Interviewer: A binder has to cover greasy side chains without cutting nearby charges off from water and leaving them unpaired. Our target, a glutaredoxin from Gammaproteobacteria, has both kinds of residue, and the binder is a nanobody.

The target sequence is: MTEDSLVLYYREGCHLCEEMAALLFRGWPHLAERLSWRDVDSDAQWRERYGLKVPVLCLNDETICEYFADIERLSARFGAPANPL

The starting nanobody is: EVQLVESGGGVVQPGGSLRLSCAASGFIFSLSEMYWYRQAAGIERELIASIGIFGSTEYADSVKGRFTISRDNSENTMYLQMNSLRAEDTGLYYCVKIDLAAAGLPDDDGAEHWGQGTLVTVSS

Structure prediction before any mutation:
């Protein structure tokens, strides 16, 4: 089974993180099963690397989006959104 | 089966405090946005507080600074701390959830689930 690492780095109380998650689930609902959530404040390396950038969506350690969803980049990687955004 | 069971309602004097709980089961609580609504007699249900999957909160102006919504994903429980209660806070308080996973379908806003409610009475 091929395993790609799809990770959303977030922080508790982060409204932008809530918005990015909602947009991802609306546009690409099939990704919900694959998405790993990482609290940047639970790991010192994550806090240092991502803590000023949350939310950060990564695929295999490559940043796809930070701060705001990038619909063009998401569509290029995962196809056209399943629902109007 | 989705189940939402509210508790903690009762009779209090103005200025008093109550803590409501909503015990949830039958769904993935950590992936659900959770809401408190209230309904006074003869009035439409009013959204009073919401909490997102990462803990962001919003409040109706009528309760800001007095009410605090919180969640404990390890206990599948949402809370509403109500302080400085007023007579106009009297009503039936409902726990409500909306699934984020269901939000991916254009015509599916019907994923709301409501509890039976817990009664809060604020009287002198």
């Amino acid at each position: 089974m091929t395993e790609d690492s799809l990770v959303l780095y977030y922080r508790e109380g982060c409204h932008l993180c809530e918005e990015m998650a909602a947009l991802l689930f609306r546009g690409w609902p099939h990704l919900a099963e694959r998405l790993s959530w990482r609290d940047v404040d639970s790991d010192a390396q994550w806090r240092e690397r991502y803590g000023l950038k949350v939310p950060v969506l990564c695929l295999n350690d490559e940043t796809i989006c930070e701060y705001f969803a990038d619909i063009e980049r998401l569509s290029a990687r995962f196809g056209a959104p399943a629902n109007p955004l | 089966e989705v189940q939402l069971v509210e508790s903690g309602g009762g009779v209090v004097q103005p200025g008093g405090s109550l803590r409501l709980s909503c015990a949830a089961s039958g769904f993935i609580f950590s992936l659900s946005e959770m809401y408190w609504y209230r309904q006074a007699a003869g009035i439409e249900r009013e959204l009073i507080a919401s909490i997102g999957i990462f803990g962001s909160t919003e409040y109706a102006d009528s309760v800001k600074g007095r009410f605090t919504i919180s969640r404990d994903n390890s206990e599948n429980t949402m809370y509403l701390q109500m302080n400085s209660l007023r007579a106009e806070d009297t009503g039936l308080y409902y726990c409500v959830k909306i699934d984020l996973a269901a939000a991916g379908l254009p015509d599916d806003d019907g994923a709301e689930h409501w509890g039976q409610g817990t009664l809060v009475t604020v009287s002198s």

How should we read the comparisons?

Designer: Every structure and binding effect here is predicted by computation, and none is measured at the bench. Each mutant is built on the best design so far and judged against it.

Interviewer: What does F54Y do, in the binder's CDR2 loop?

Designer: The starting design has no reliable placement on the target, so Phe54 has no contacts to cite. With a hydroxyl added to its ring, the modelled interaction gets weaker. The mutant's placement is also uncertain, which leaves the cause open.

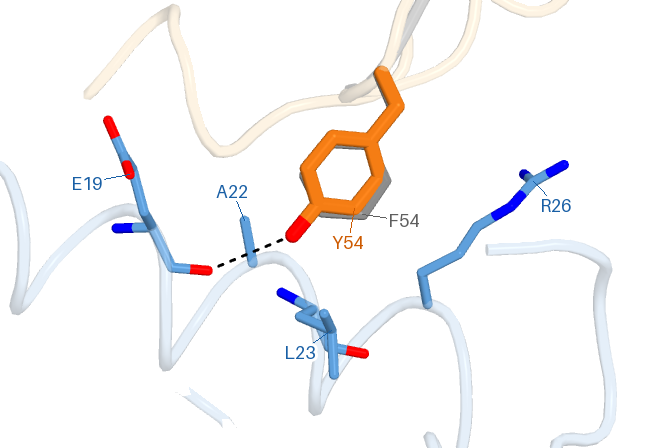
F54Y is shown with the old binder laid onto the new pose, the old side chain gray, the new one orange, and target Glu19, Ala22, Leu23 and Arg26 blue. The close-ups each come from a single predicted structure, whose polar contacts are dashed; the text follows the consensus of the predictions, so the two can differ.

Interviewer: And L105N, in CDR3?

Designer: Leu105 likewise has no assignable partner. Trading it for a polar amide leaves the prediction about level, and the pose stays unresolved. Leucine is retained.

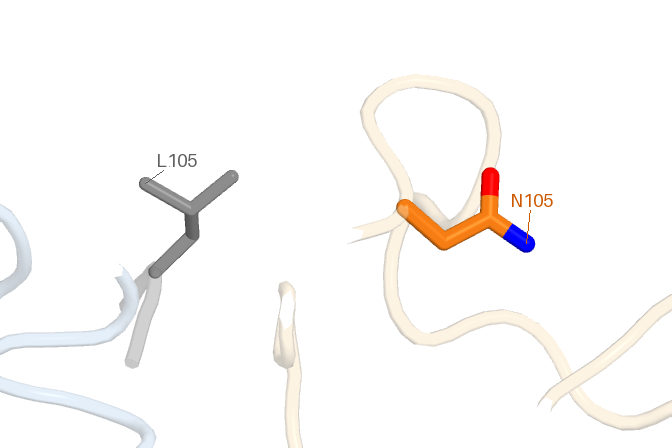
L105N is shown with the old binder overlaid on the new pose and no target residue near enough to draw.

Interviewer: What about I53V, back in CDR2?

Designer: This trims a carbon from Ile53, whose contacts are unknown. The mutant is a poorer predicted binder, with no dependable geometry to explain why.

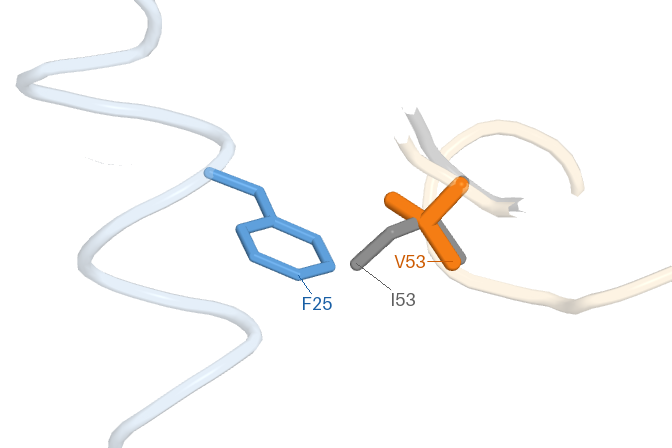
I53V appears beside target Phe25, with the old binder overlaid on the new pose.

Interviewer: Suppose the ring at 54 goes altogether, with F54S?

Designer: Replacing the still unplaced Phe54 with a small polar residue comes out behind in the prediction. Taken with tyrosine, that may indicate a preference for a nonpolar ring, though neither pose is trustworthy.

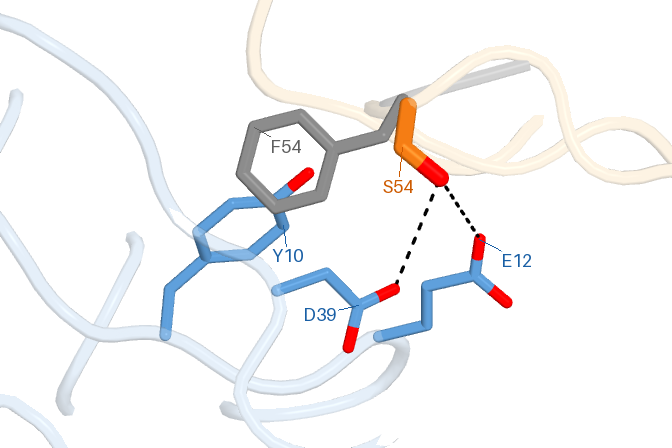
F54S appears with target Tyr10, Glu12 and Asp39, the old binder overlaid on the new pose.

Interviewer: How does I53Y fare?

Designer: A bulky aromatic replaces Ile53, again without known partners, and the design is less likely to bind, by the model. Its position is too uncertain to blame a clash.

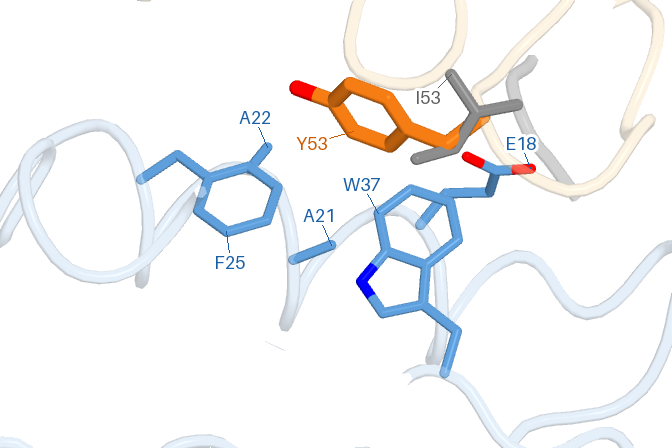
I53Y is shown among target Glu18, Ala21, Ala22, Phe25 and Trp37.

Interviewer: What happens with a negative charge in CDR2, S56E?

Designer: I can't yet say what Ser56 touches. The modelled interaction weakens, and the binder still has no settled pose.

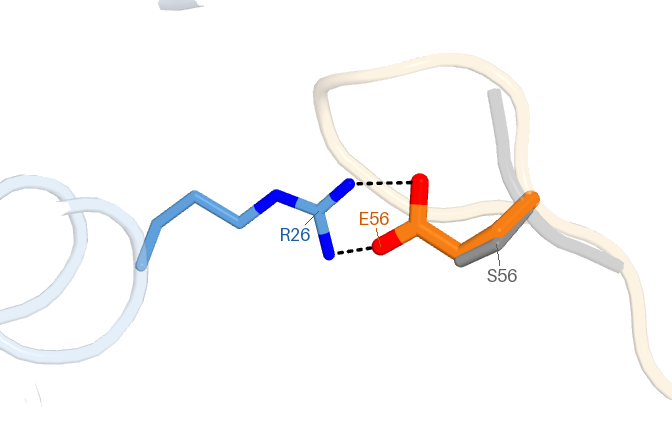
S56E appears near target Arg26, with the old binder superimposed on the new pose.

Interviewer: And the neutral version, S56N?

Designer: Starting from the same unplaced serine, this too comes out behind in the prediction. The pose remains doubtful, but charge alone seems unlikely to explain both results. The starting sequence is still the best design so far.

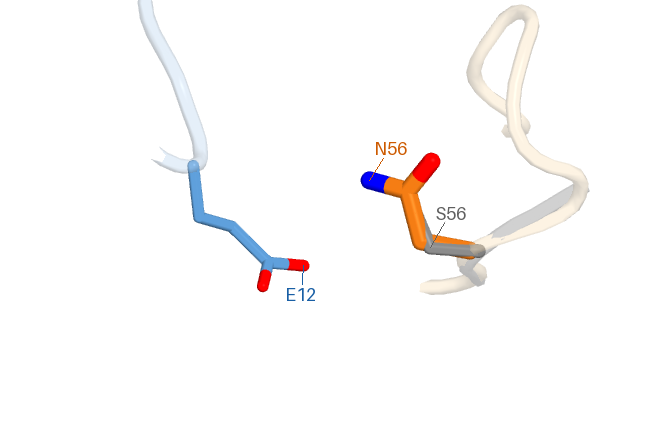
S56N appears near target Glu12, with the old binder superimposed on the new pose.

Interviewer: Moving to CDR1, what does S30R do?

Designer: Ser30 has no established contacts. With arginine, the modelled interface improves, and the substitution is carried forward. Arg30 grazes target Tyr10 and Trp37. Its flat, positive guanidinium group may suit those aromatic rings, although such light contact is thin evidence.

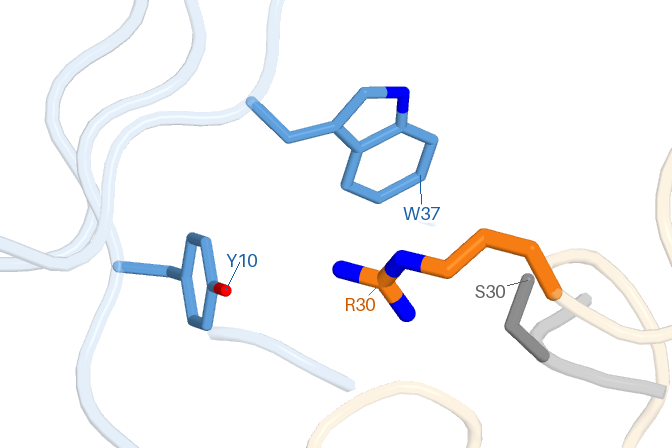
S30R is shown with target Tyr10 and Trp37.

Interviewer: What about A103L, in CDR3?

Designer: Ala103 just brushes target Arg26. The mutant is a better predicted binder, so Leu103 joins Arg30. Yet leucine makes no persistent contact with the target, so the contacts don't explain the gain.

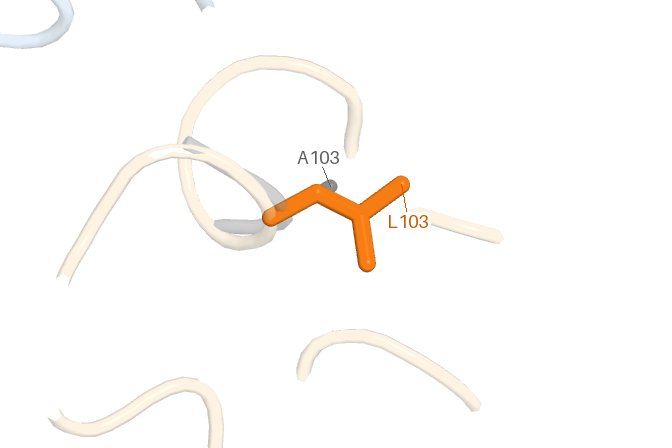
A103L is shown with no target residue close enough to draw.

Interviewer: And the same substitution nearby, A101L?

Designer: Ala101 lightly touches target Phe25, Pro29 and Ala32. Here the modelled interface deteriorates, and alanine stays. Leu101 rests against target Phe25 and Ala32, and binder Ser56 gains a hydrogen bond to target Glu18, but binder Leu31 loses its packing on Phe25. The new leucine may displace a neighbor that already covers that surface well.

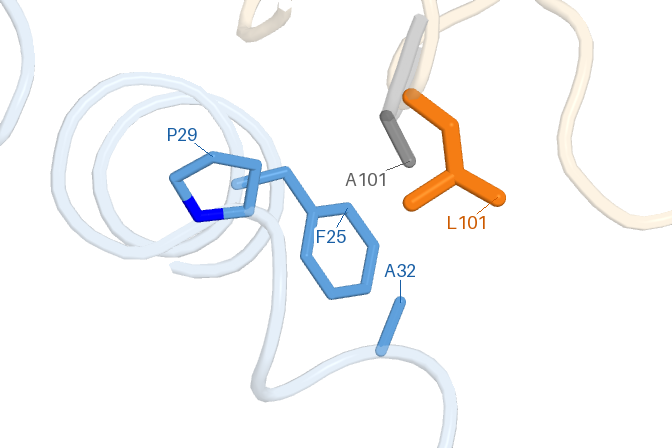
A101L is shown with target Phe25, Pro29 and Ala32.

Interviewer: Returning to CDR2, how does S56Y compare?

Designer: Ser56 now hydrogen-bonds to the backbone of target Gly13 and lies against target His15 and Glu18, while its own backbone bonds to Glu18. With tyrosine, the modelled interaction gets much stronger, making this the best design so far. Tyr56 gives up the Gly13 hydrogen bond, packs against all three residues and keeps the backbone bond. A broad ring plausibly covers this junction of loop and helix well enough to outweigh the lost bond.

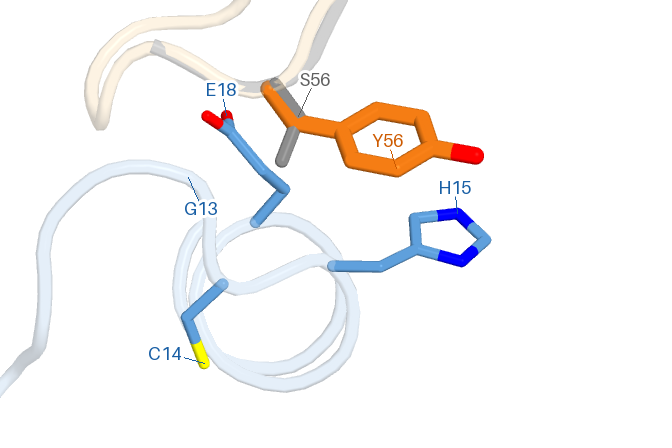
S56Y is shown with target Gly13, Cys14, His15 and Glu18.

Interviewer: What if that ring becomes an aliphatic chain, Y56L?

Designer: Tyr56 covers target Gly13, His15 and Glu18. Leucine comes out far behind in the prediction. It meets the same residues and preserves the backbone bond, so the list of partners doesn't explain the drop. My inference is that a flat ring fits here better than a branched chain.

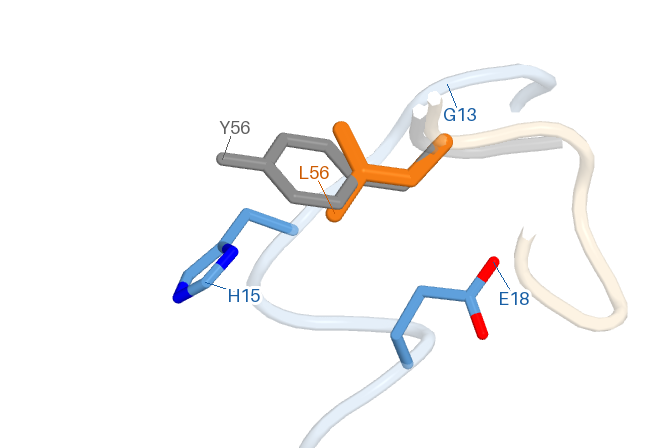
Y56L is shown with target Gly13, His15 and Glu18.

Interviewer: How about I53N?

Designer: Ile53 now leans on target Trp37, and its backbone hydrogen-bonds to target Glu18. The mutant is a far poorer predicted binder. Asn53 keeps both contacts, but binder Leu100 loses its packing against target Phe25. Considering valine and tyrosine too, this position probably needs isoleucine's size and nonpolar shape, perhaps to support the packing around it.

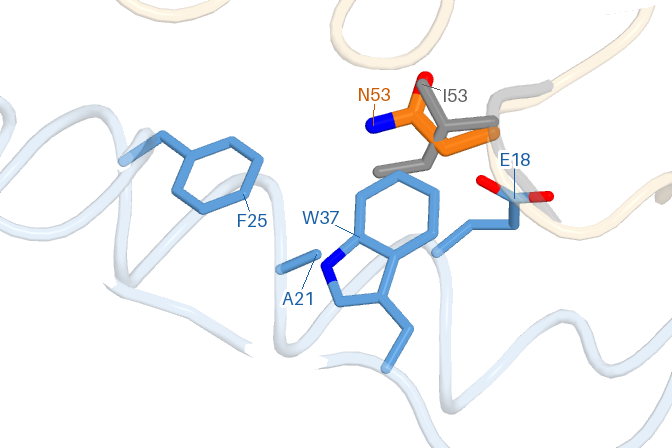
I53N is shown with target Glu18, Ala21, Phe25 and Trp37.

Interviewer: What does F54L do?

Designer: In the current design, Phe54 nestles among target Leu8, Tyr10, Cys17, Glu18, Ala21 and Trp37. Its backbone hydrogen-bonds to Glu18 and to the backbone of target Gly13. With leucine, the design is far less likely to bind, by the model, and can no longer be placed reliably. Along with the earlier tyrosine and serine results, that suggests a largely nonpolar pocket suited to a plain phenyl ring.

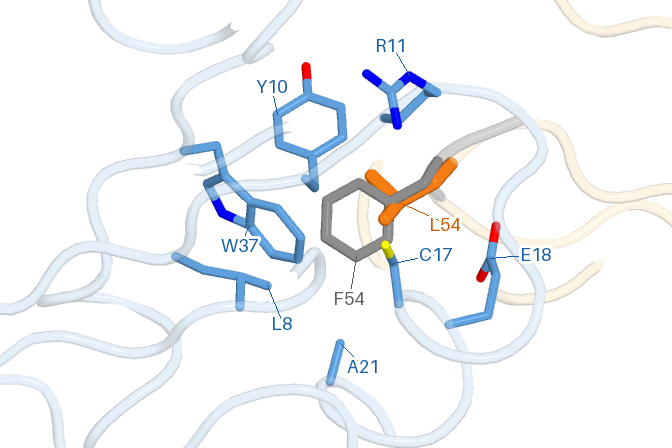
F54L is shown with target Leu8, Tyr10, Arg11, Cys17, Glu18, Ala21 and Trp37.

Interviewer: And R30Y, in CDR1?

Designer: Arg30 lies against target Trp37. The modelled interface deteriorates sharply. Tyr30 also packs on that tryptophan, so contact alone doesn't account for it. Arginine's charge or flexible reach may supply something that both serine and tyrosine lack.

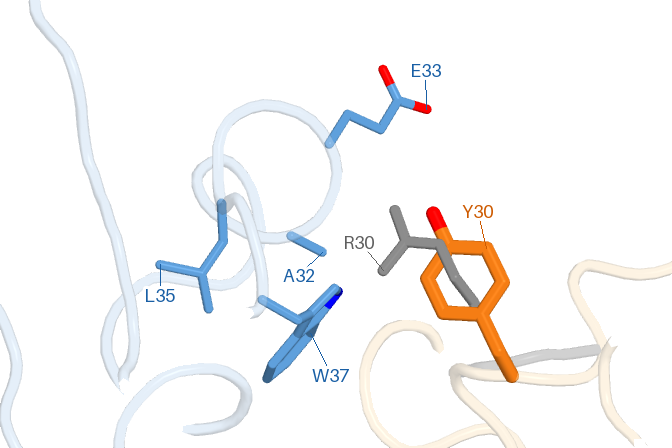
R30Y is shown with target Ala32, Glu33, Leu35 and Trp37.

Interviewer: What about a positive charge at 56, Y56R?

Designer: Tyr56 sits against target Gly13, His15 and Glu18. With arginine, the modelled interaction gets much weaker. Arg56 gains a hydrogen bond to His15, still packs on His15 and Glu18, and retains the backbone bond. However, the Gly13 packing disappears, as does binder Ile28's contact with target Glu33. The ring's coverage seems to matter more than an added polar bond.

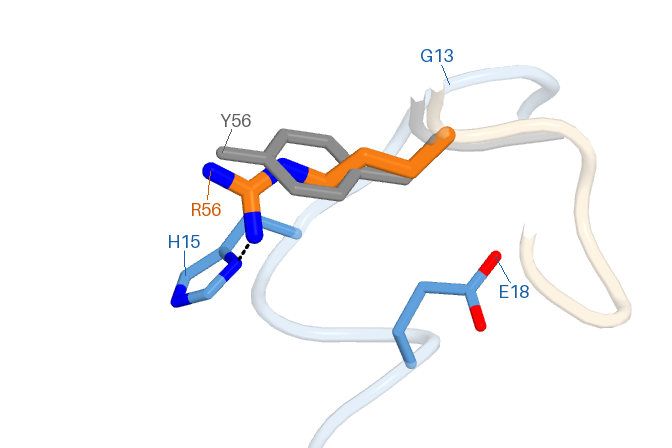
Y56R is shown with target Gly13, His15 and Glu18.

Interviewer: Which design is best overall?

Designer: The one carrying S30R, S56Y and A103L. It is a far better predicted binder than the start, with a confidently modelled interface.

Its sequence is: EVQLVESGGGVVQPGGSLRLSCAASGFIFRLSEMYWYRQAAGIERELIASIGIFGYTEYADSVKGRFTISRDNSENTMYLQMNSLRAEDTGLYYCVKIDLAALGLPDDDGAEHWGQGTLVTVSS

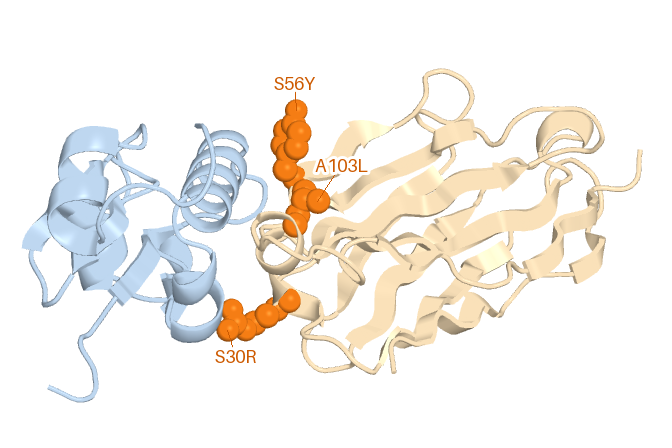
The whole final complex is shown with the target pale blue, the binder pale orange, and side chains that differ from the start as orange spheres.

Interviewer: So what does this target want from a binder?

Designer: The predictions favor an interface centered on CDR2: isoleucine at 53 against target Trp37, phenylalanine at 54 in the nonpolar pocket, and tyrosine at 56 across target Gly13 and His15. The backbones of binder residues 53 through 56 hydrogen-bond to target Glu18, giving that charge polar partners, although the binder's own negative Glu33 sits nearby.

In CDR1, they favor arginine at 30 against target Trp37. Binder Leu31 and Leu100 cover target Phe25, while binder Ile28, Gly104 and Leu105 reach target Glu33, Asn83 and Pro29, respectively. Leucine at 103 is preferred for reasons the contacts don't reveal.

They argue against resizing position 53 or making it polar, altering the ring at 54, replacing Tyr56 with an aliphatic or charged chain, putting tyrosine at 30, or enlarging Ala101 to leucine. Keeping the same partners, or even adding a hydrogen bond, does not by itself preserve the predicted binding.